The target is a CGNR zinc finger domain-containing protein from Pseudonocardiaceae: MADSWHGYRLAGGHLALDLVNTVSWRGDPPRRLDRLELPGFFADWLERTGLGRPDGDLSAALPGVRELRELLYDLLADSAPRQADLDRFGELLAEAHTRAKAEPALPVRWSVRVETPDDLVPALTLRADELLRSPDTANIRQCEGRGCAWLFIDTTRNHSRRWCRSDDCGNRERARRHYRRAREPV

The starting binder is a nanobody: QVQLVESGGALVQPGGSLRLSCAASGFTFSLYMMRWYRQAPGKEREWVAGILPLNGDMSYEDSVEGRFTISRDDARNTVYLQMNSLKPEDTAVYYCAAVKIRTLYGGASYWGQGTQVTVSS

Here is the predicted structure of the unmutated complex.
């Protein structure tokens, strides 16, 4: 009996980061869990994020969505992105813009209406591009929870947010400190 | 047919030891990460320990690190959990699970039926 949502919440502060965070425990390979491989997870994720579930077989989209996810992690987790990763993202972005429509509002937003699985990577790519061009990139931090490695936008004034969630990784670190003190020699 | 069969659960006093075994069949064991989970009454199932294929890296939940040891015998298609210094908080049904690493089209997790561990003060 698997709980595909156990320990997962939309904690990144942006859809692109929530996609990256569909790998749990990225920094701890024996604990690592790729939730896109879990039955029903991706469909539910599309509903809960508001991107919308297209008609058709979602499994056909997964290879491309996983590639985008891993590319975004590589772009956002290091202090400076590699040019090869930027070039690959540019290729995905160019393809997405062949399908994109401007919404009739200011500021202009480009989107792809999600109707079939083939729309998912273009739609997600455009949302990721919004983040990558945003000043919010200066506030992206990696969770300090051991092995967690989730990414989130720290909106605190003094850049003091250390964990993806205080009621999750924060609680685990407090429990871990209690446990370590109990085991240490005096 | 895929099978994961746990054994070794028992009633034990605090401070005691148990060794759990999980015998696997019906899939290529060496391609799978093996994990132990546990579920106490009224609580969500929680990850306890994991081990990568071919006696790879191991990791443990903080509350069991230093007390529990996961290991695998790929020749016997078996994963083990050695549990030492048991505490009442370790009381749970323990499940083994197999997870195929880095695949989109296979590697659905397989689960065992569970084995009961009770640590009674």
């Amino acid at each position: 009996m698997a709980d595909s949502w156990h320990g997962y919440r939309l904690a990144g502060g942006h859809l692109a980061l929530d996609l990256v965070n569909t790998v749990s425990w990225r920094g701890d390979p024996p604990r690592r869990l790729d939730r896109l491989e879990l039955p029903g997870f991706f469909a539910d994720w599309l509903e809960r994020t508001g991107l919308g579930r297209p008609d058709g077989d979602l499994s056909a989209a997964l290879p491309g969505v996983r590639e985008l996810r891993e590319l975004l992690y590589d772009l956002l987790a290091d202090s400076a992105p590699r040019q090869a990763d930027l070039d690959r993202f540019g290729e995905l972005l160019a393809e997405a813009h062949t399908r994109a429509k401007a919404e009739p509002a200011l500021p202009v937003r480009w989107s792809v209406r999600v109707e079939t699985p083939d729309d998912l990577v273009p739609a997600l790519t455009l949302r990721a591009d919004e983040l990558l061009r945003s000043p919010d990139t200066a506030n992206i931090r990696q969770c300090e929870g051991r092995g967690c490695a989730w990414l989130f936008i720290d909106t605190t004034r003094n850049h003091s947010r250390r964990w993806c969630r205080s009621d999750d990784c924060g609680n685990r670190e407090r429990a871990r400190r209690h446990y370590r003190r109990a085991r240490e020699p005096v | 047919q895929v099978q994961l069969v746990e054994s070794g659960g028992a009633l034990v006093q605090p401070g005691g030891s148990l060794r759990l075994s999980c015998a696997a069949s019906g899939f290529t064991f060496s391609l799978y990460m093996m994990r132990w989970y546990r579920q106490a009454p009224g609580k969500e199932r929680e990850w306890v320990a994991g081990i990568l294929p071919l006696n790879g890296d191991m990791s443990y939940e903080d509350s069991v690190e230093g007390r529990f040891t996961i290991s695998r015998d790929d020749a016997r298609n078996t994963v083990y959990l050695q549990m030492n210094s048991l505490k009442p908080e370790d009381t749970a049904v323990y499940y083994c699970a197999a997870v195929k690493i880095r695949t989109l089209y296979g590697g659905a997790s397989y689960w065992g039926q569970g084995t009961q561990v009770t640590v009674s003060s």

The site centers on target residues D28 to L38, with helical residues such as R66 and E70 and a basic patch around R146 and R176. The nanobody's M33 and L52 rest on target P30, its R35 hydrogen-bonds to the backbone from P30 to R32, and its framework D62 and E65 form salt bridges with the basic patch. Numbering is sequential along each chain, without an antibody scheme. All structures and binding outcomes here are computed, and none is measured.

## L52W+L104W

What does L52W+L104W do? It scores far below the start. In CDR2, L52 lies against target P29 and P30, while L104 in CDR3 grazes target R66. The variant cannot be placed reliably, so excess bulk is only a possible cause.

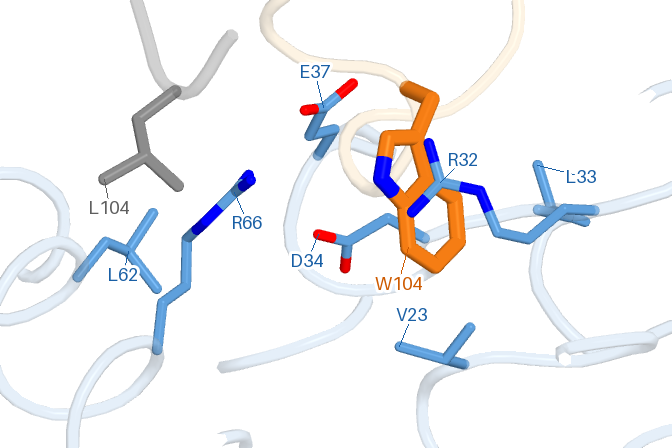
L104W overlaid on the starting pose, with the old side chain gray, the new one orange and target residues, including D34 and R66, blue. Dashes in these pictures mark polar contacts in a single prediction; a bond that most other predictions lack is treated as absent in the text.

## M58T+V99G+L104F

How does M58T+V99G+L104F fare? It also scores far below the start. CDR2's M58 only brushes target P30, and in CDR3, L104 makes little contact and V99 nothing steady. With no dependable pose, the contacts leave the loss unexplained.

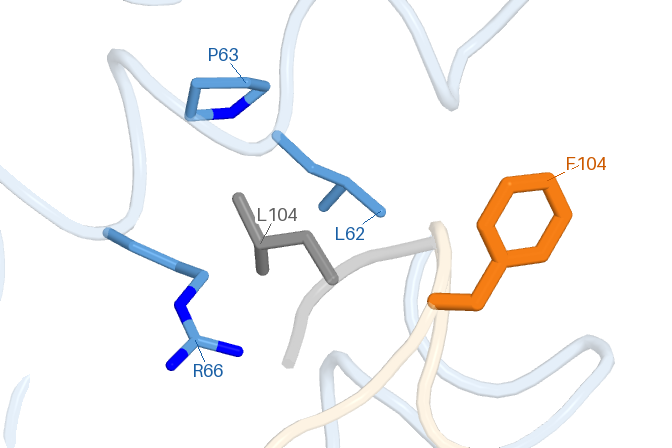
L104F overlaid on the starting pose near target L62, P63 and R66.

## T103R

What happens with T103R alone? The variant scores below the start. In CDR3, T103 skims target E37. Arginine might pair with that acid, but no trustworthy pose emerges to support this.

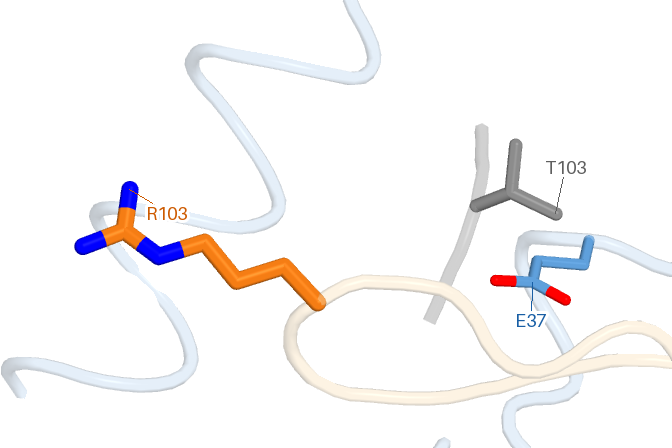
T103R overlaid on the starting pose beside target E37.

## M58I+L104W+G107Y

Where does M58I+L104W+G107Y land? It scores above the start and becomes the running best. I58 brushes target P30, as methionine does. W104 trades a glancing contact for packing against target E70 and a backbone hydrogen bond to R32. Y107, replacing an unengaged glycine, meets target E37 through packing and a backbone hydrogen bond. The CDR3 rings plausibly bury more surface, though no mutation is isolated.

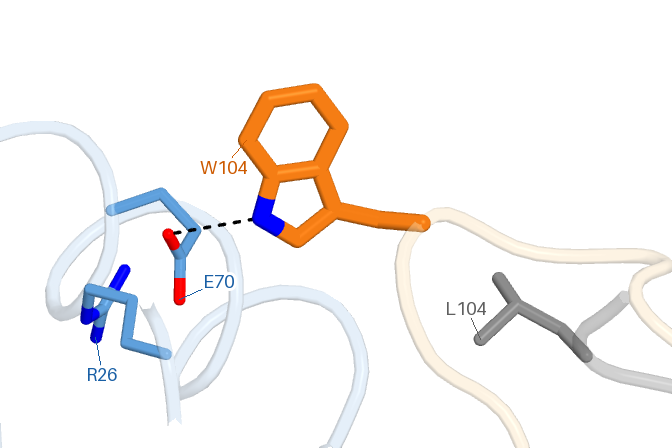
L104W near target R26 and E70, with the old binder overlaid on the new pose.

## I58V+Y105K+Y107A

What about I58V+Y105K+Y107A? This scores below the running best, and its pose is uncertain. It removes the Y107 ring along with CDR3's Y105, which lies against target V23, R32 and E70 and hydrogen-bonds to R26. Lysine may be unwelcome among those arginines.

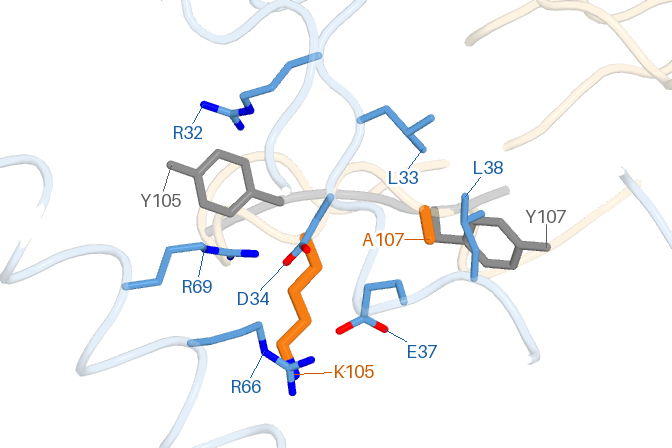
Y105K+Y107A with target residues including R32, E37 and R66.

## I51L+Y105F

How does I51L+Y105F compare? It scores about level with the running best and is not kept. Either residue at CDR2 position 51 just grazes target P30. F105 loses the hydrogen bond to target R26 but packs against V23, D34 and E70, suggesting that the hydroxyl is dispensable here.

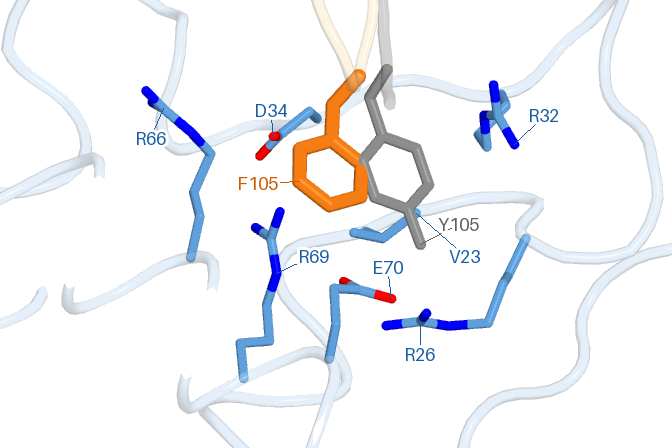
Y105F among target V23, R26, D34 and E70.

## I58T+Y105R

What comes of I58T+Y105R? It scores below the running best. T58 keeps a light touch on target P30. R105 gives up the tyrosine's contacts and settles against target R66, where the positive charges probably repel.

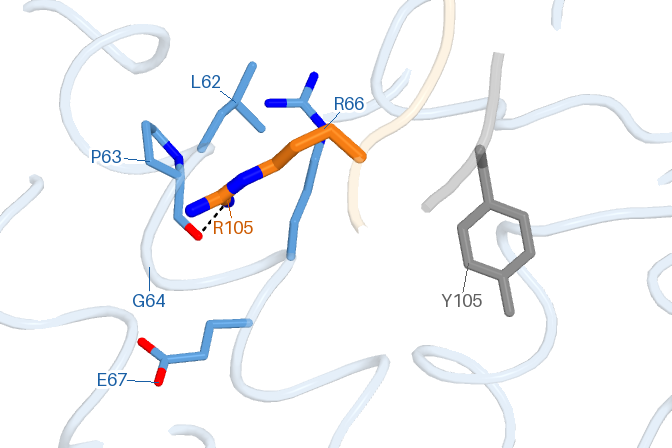
Y105R near target R66, with the old binder overlaid on the new pose.

## R35W

What is the effect of R35W? The variant scores far below the running best and has no reliable pose. In CDR1, R35 hydrogen-bonds to the backbone of target P30 and R32. A rigid indole probably cannot reproduce arginine's reach and spread of hydrogen-bond donors.

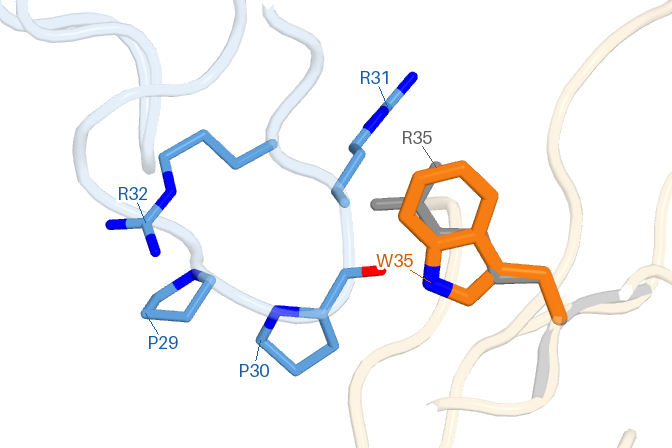
R35W overlaid on the earlier pose beside target P29 to R32.

## T103R+Y107G

How does T103R+Y107G turn out? It scores above the running best, and both mutations carry forward. Position 103 has no steady contact before or after. G107 loses target E37 and only skims L33 and L38. Meanwhile the binder's Y105 gains packing with target P29 and a backbone-to-backbone hydrogen bond with D34, so CDR3 may sit better. T103R alone scores below the start, so context appears to matter.

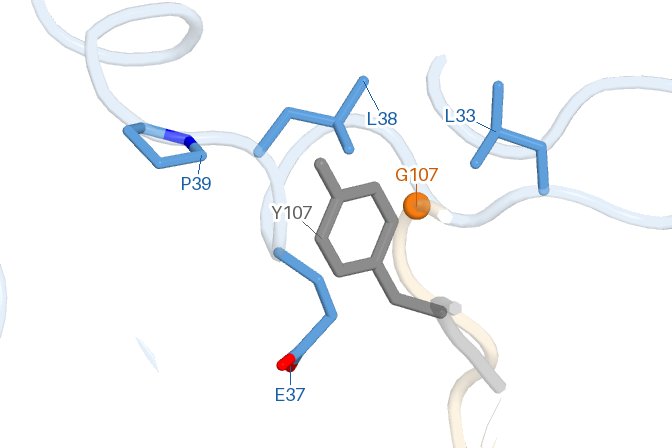
Y107G beside target L33, E37 and L38.

## M33I+D57Y

What does M33I+D57Y bring? It scores about the same as the running best, which stays. In CDR1, I33 touches target P30 less than methionine does, while CDR2 position 57 leans on that proline as either residue. The binder's Y105 exchanges packing with target P29 for a hydrogen bond to its backbone.

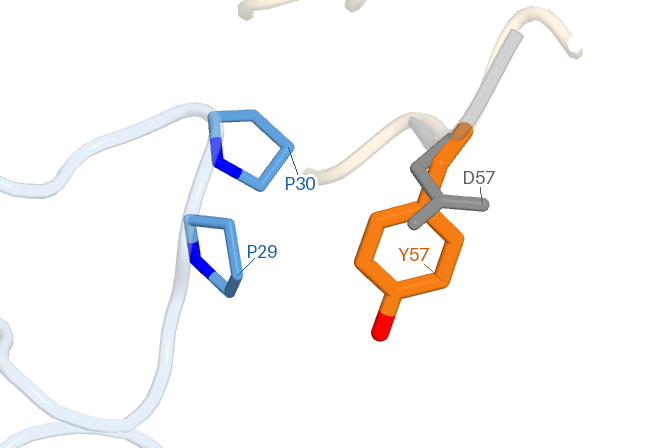
D57Y beside target P29 and P30.

## I58T+Y105R in a new background

How does I58T+Y105R do alongside R103 and G107? It scores far below the running best, with no convincing pose. I58 makes little contact, but Y105 now rests on target P29 and R32 and pairs backbones with D34. Replacing that ring with a positive charge seems the likelier cause.

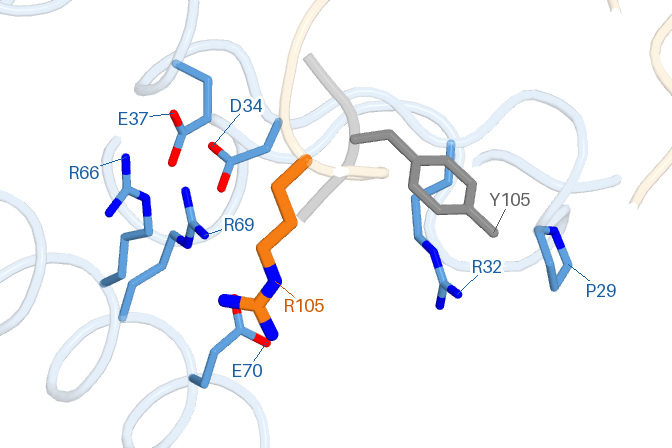
Y105R among target P29, R32, D34 and R66.

## L52M+Y105D

And L52M+Y105D? This pair scores below the running best. M52 sits more closely than leucine against target P29 and P30. D105 keeps the backbone bond to target D34 and forms a salt bridge with R32, but loses the ring's packing, which the charge pair may not make up for.

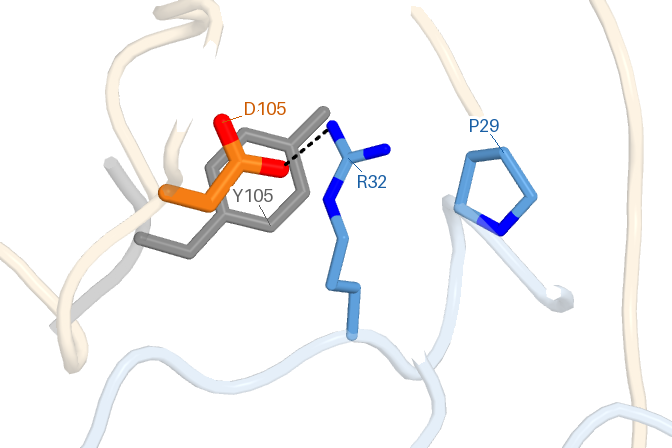
Y105D beside target P29 and R32.

## M33L

Where does M33L stand? Scoring above the running best, it takes over that role. Like methionine, L33 presses on target P30, and its less flexible side chain may fit the proline better. The binder's Y105 again switches to a hydrogen bond with the target's P29 backbone, but that shift also accompanies M33I+D57Y without a gain.

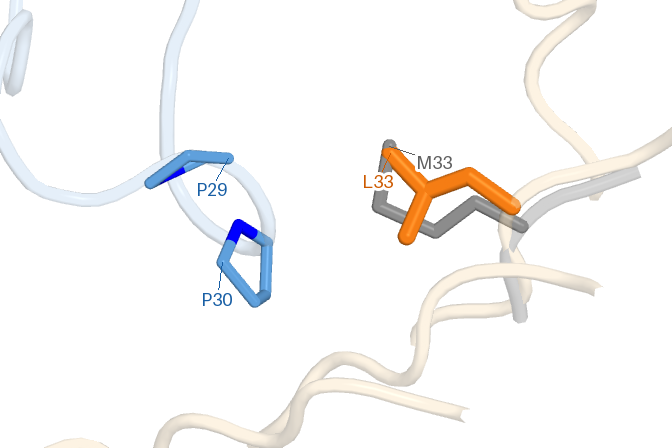
M33L beside target P29 and P30.

## G107Y+S109D

What follows from G107Y+S109D? It scores above the running best and is kept. Y107 now covers target L33 and L38, a hydrophobic pair that glycine hardly reaches. CDR3 position 109 has no steady contact either way. The ring plausibly outweighs the packing lost between binder R35 and target R31 and between binder Y105 and target R32, though D109 may contribute indirectly.

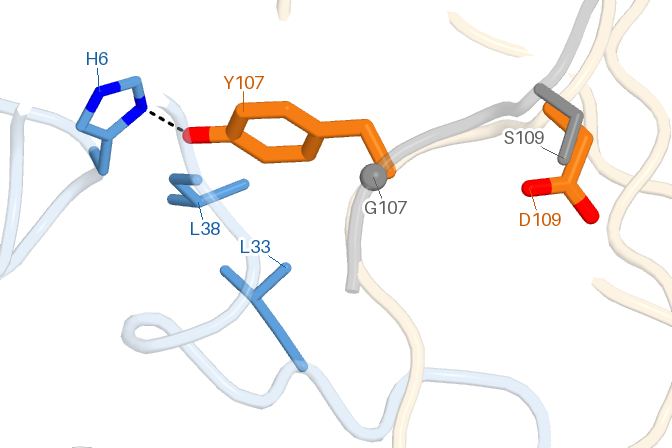
G107Y+S109D with target H6, L33 and L38.

## D57L+Y107M

How does D57L+Y107M fare? It scores roughly even with the running best and is not adopted. L57 adds target P29 to the existing P30 contact. M107 keeps target L38 and exchanges L33 for H6, so a flexible hydrophobic side chain may also serve.

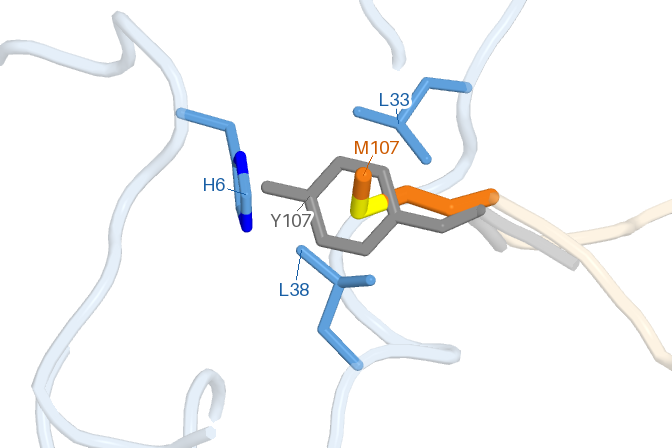
Y107M with target H6, L33 and L38.

## The overall best

Which design comes out on top? It carries M33L+M58I+T103R+L104W+G107Y+S109D and scores far above the start, with a confidently predicted interface.

Its sequence is: QVQLVESGGALVQPGGSLRLSCAASGFTFSLYLMRWYRQAPGKEREWVAGILPLNGDISYEDSVEGRFTISRDDARNTVYLQMNSLKPEDTAVYYCAAVKIRRWYGYADYWGQGTQVTVSS

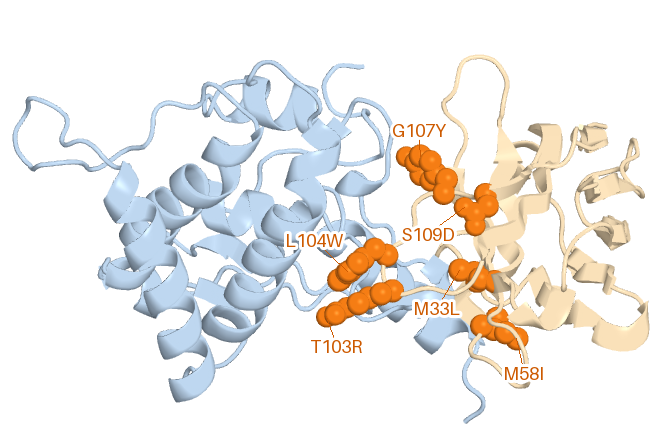
The final complex, with the target pale blue, the binder pale orange and side chains that differ from the start as orange spheres.

What does this target want from a binder? The predictions favor nonpolar packing around target P30, especially from leucine at binder position 33, with R35 holding the neighboring target backbone. In CDR3 they favor large rings: W104 against target V23, D34, E37, R66 and E70, an aromatic residue at 105, and tyrosine or perhaps methionine at 107 beside target L38. The best design also keeps the framework acids D62 and E65, paired with target R172 and R146, though no variant tests them.

The predictions disfavor tryptophan at binder position 35. Charge at 105 also looks best avoided: every variant with lysine, arginine or aspartate there scores below the running best, although each carries other mutations too.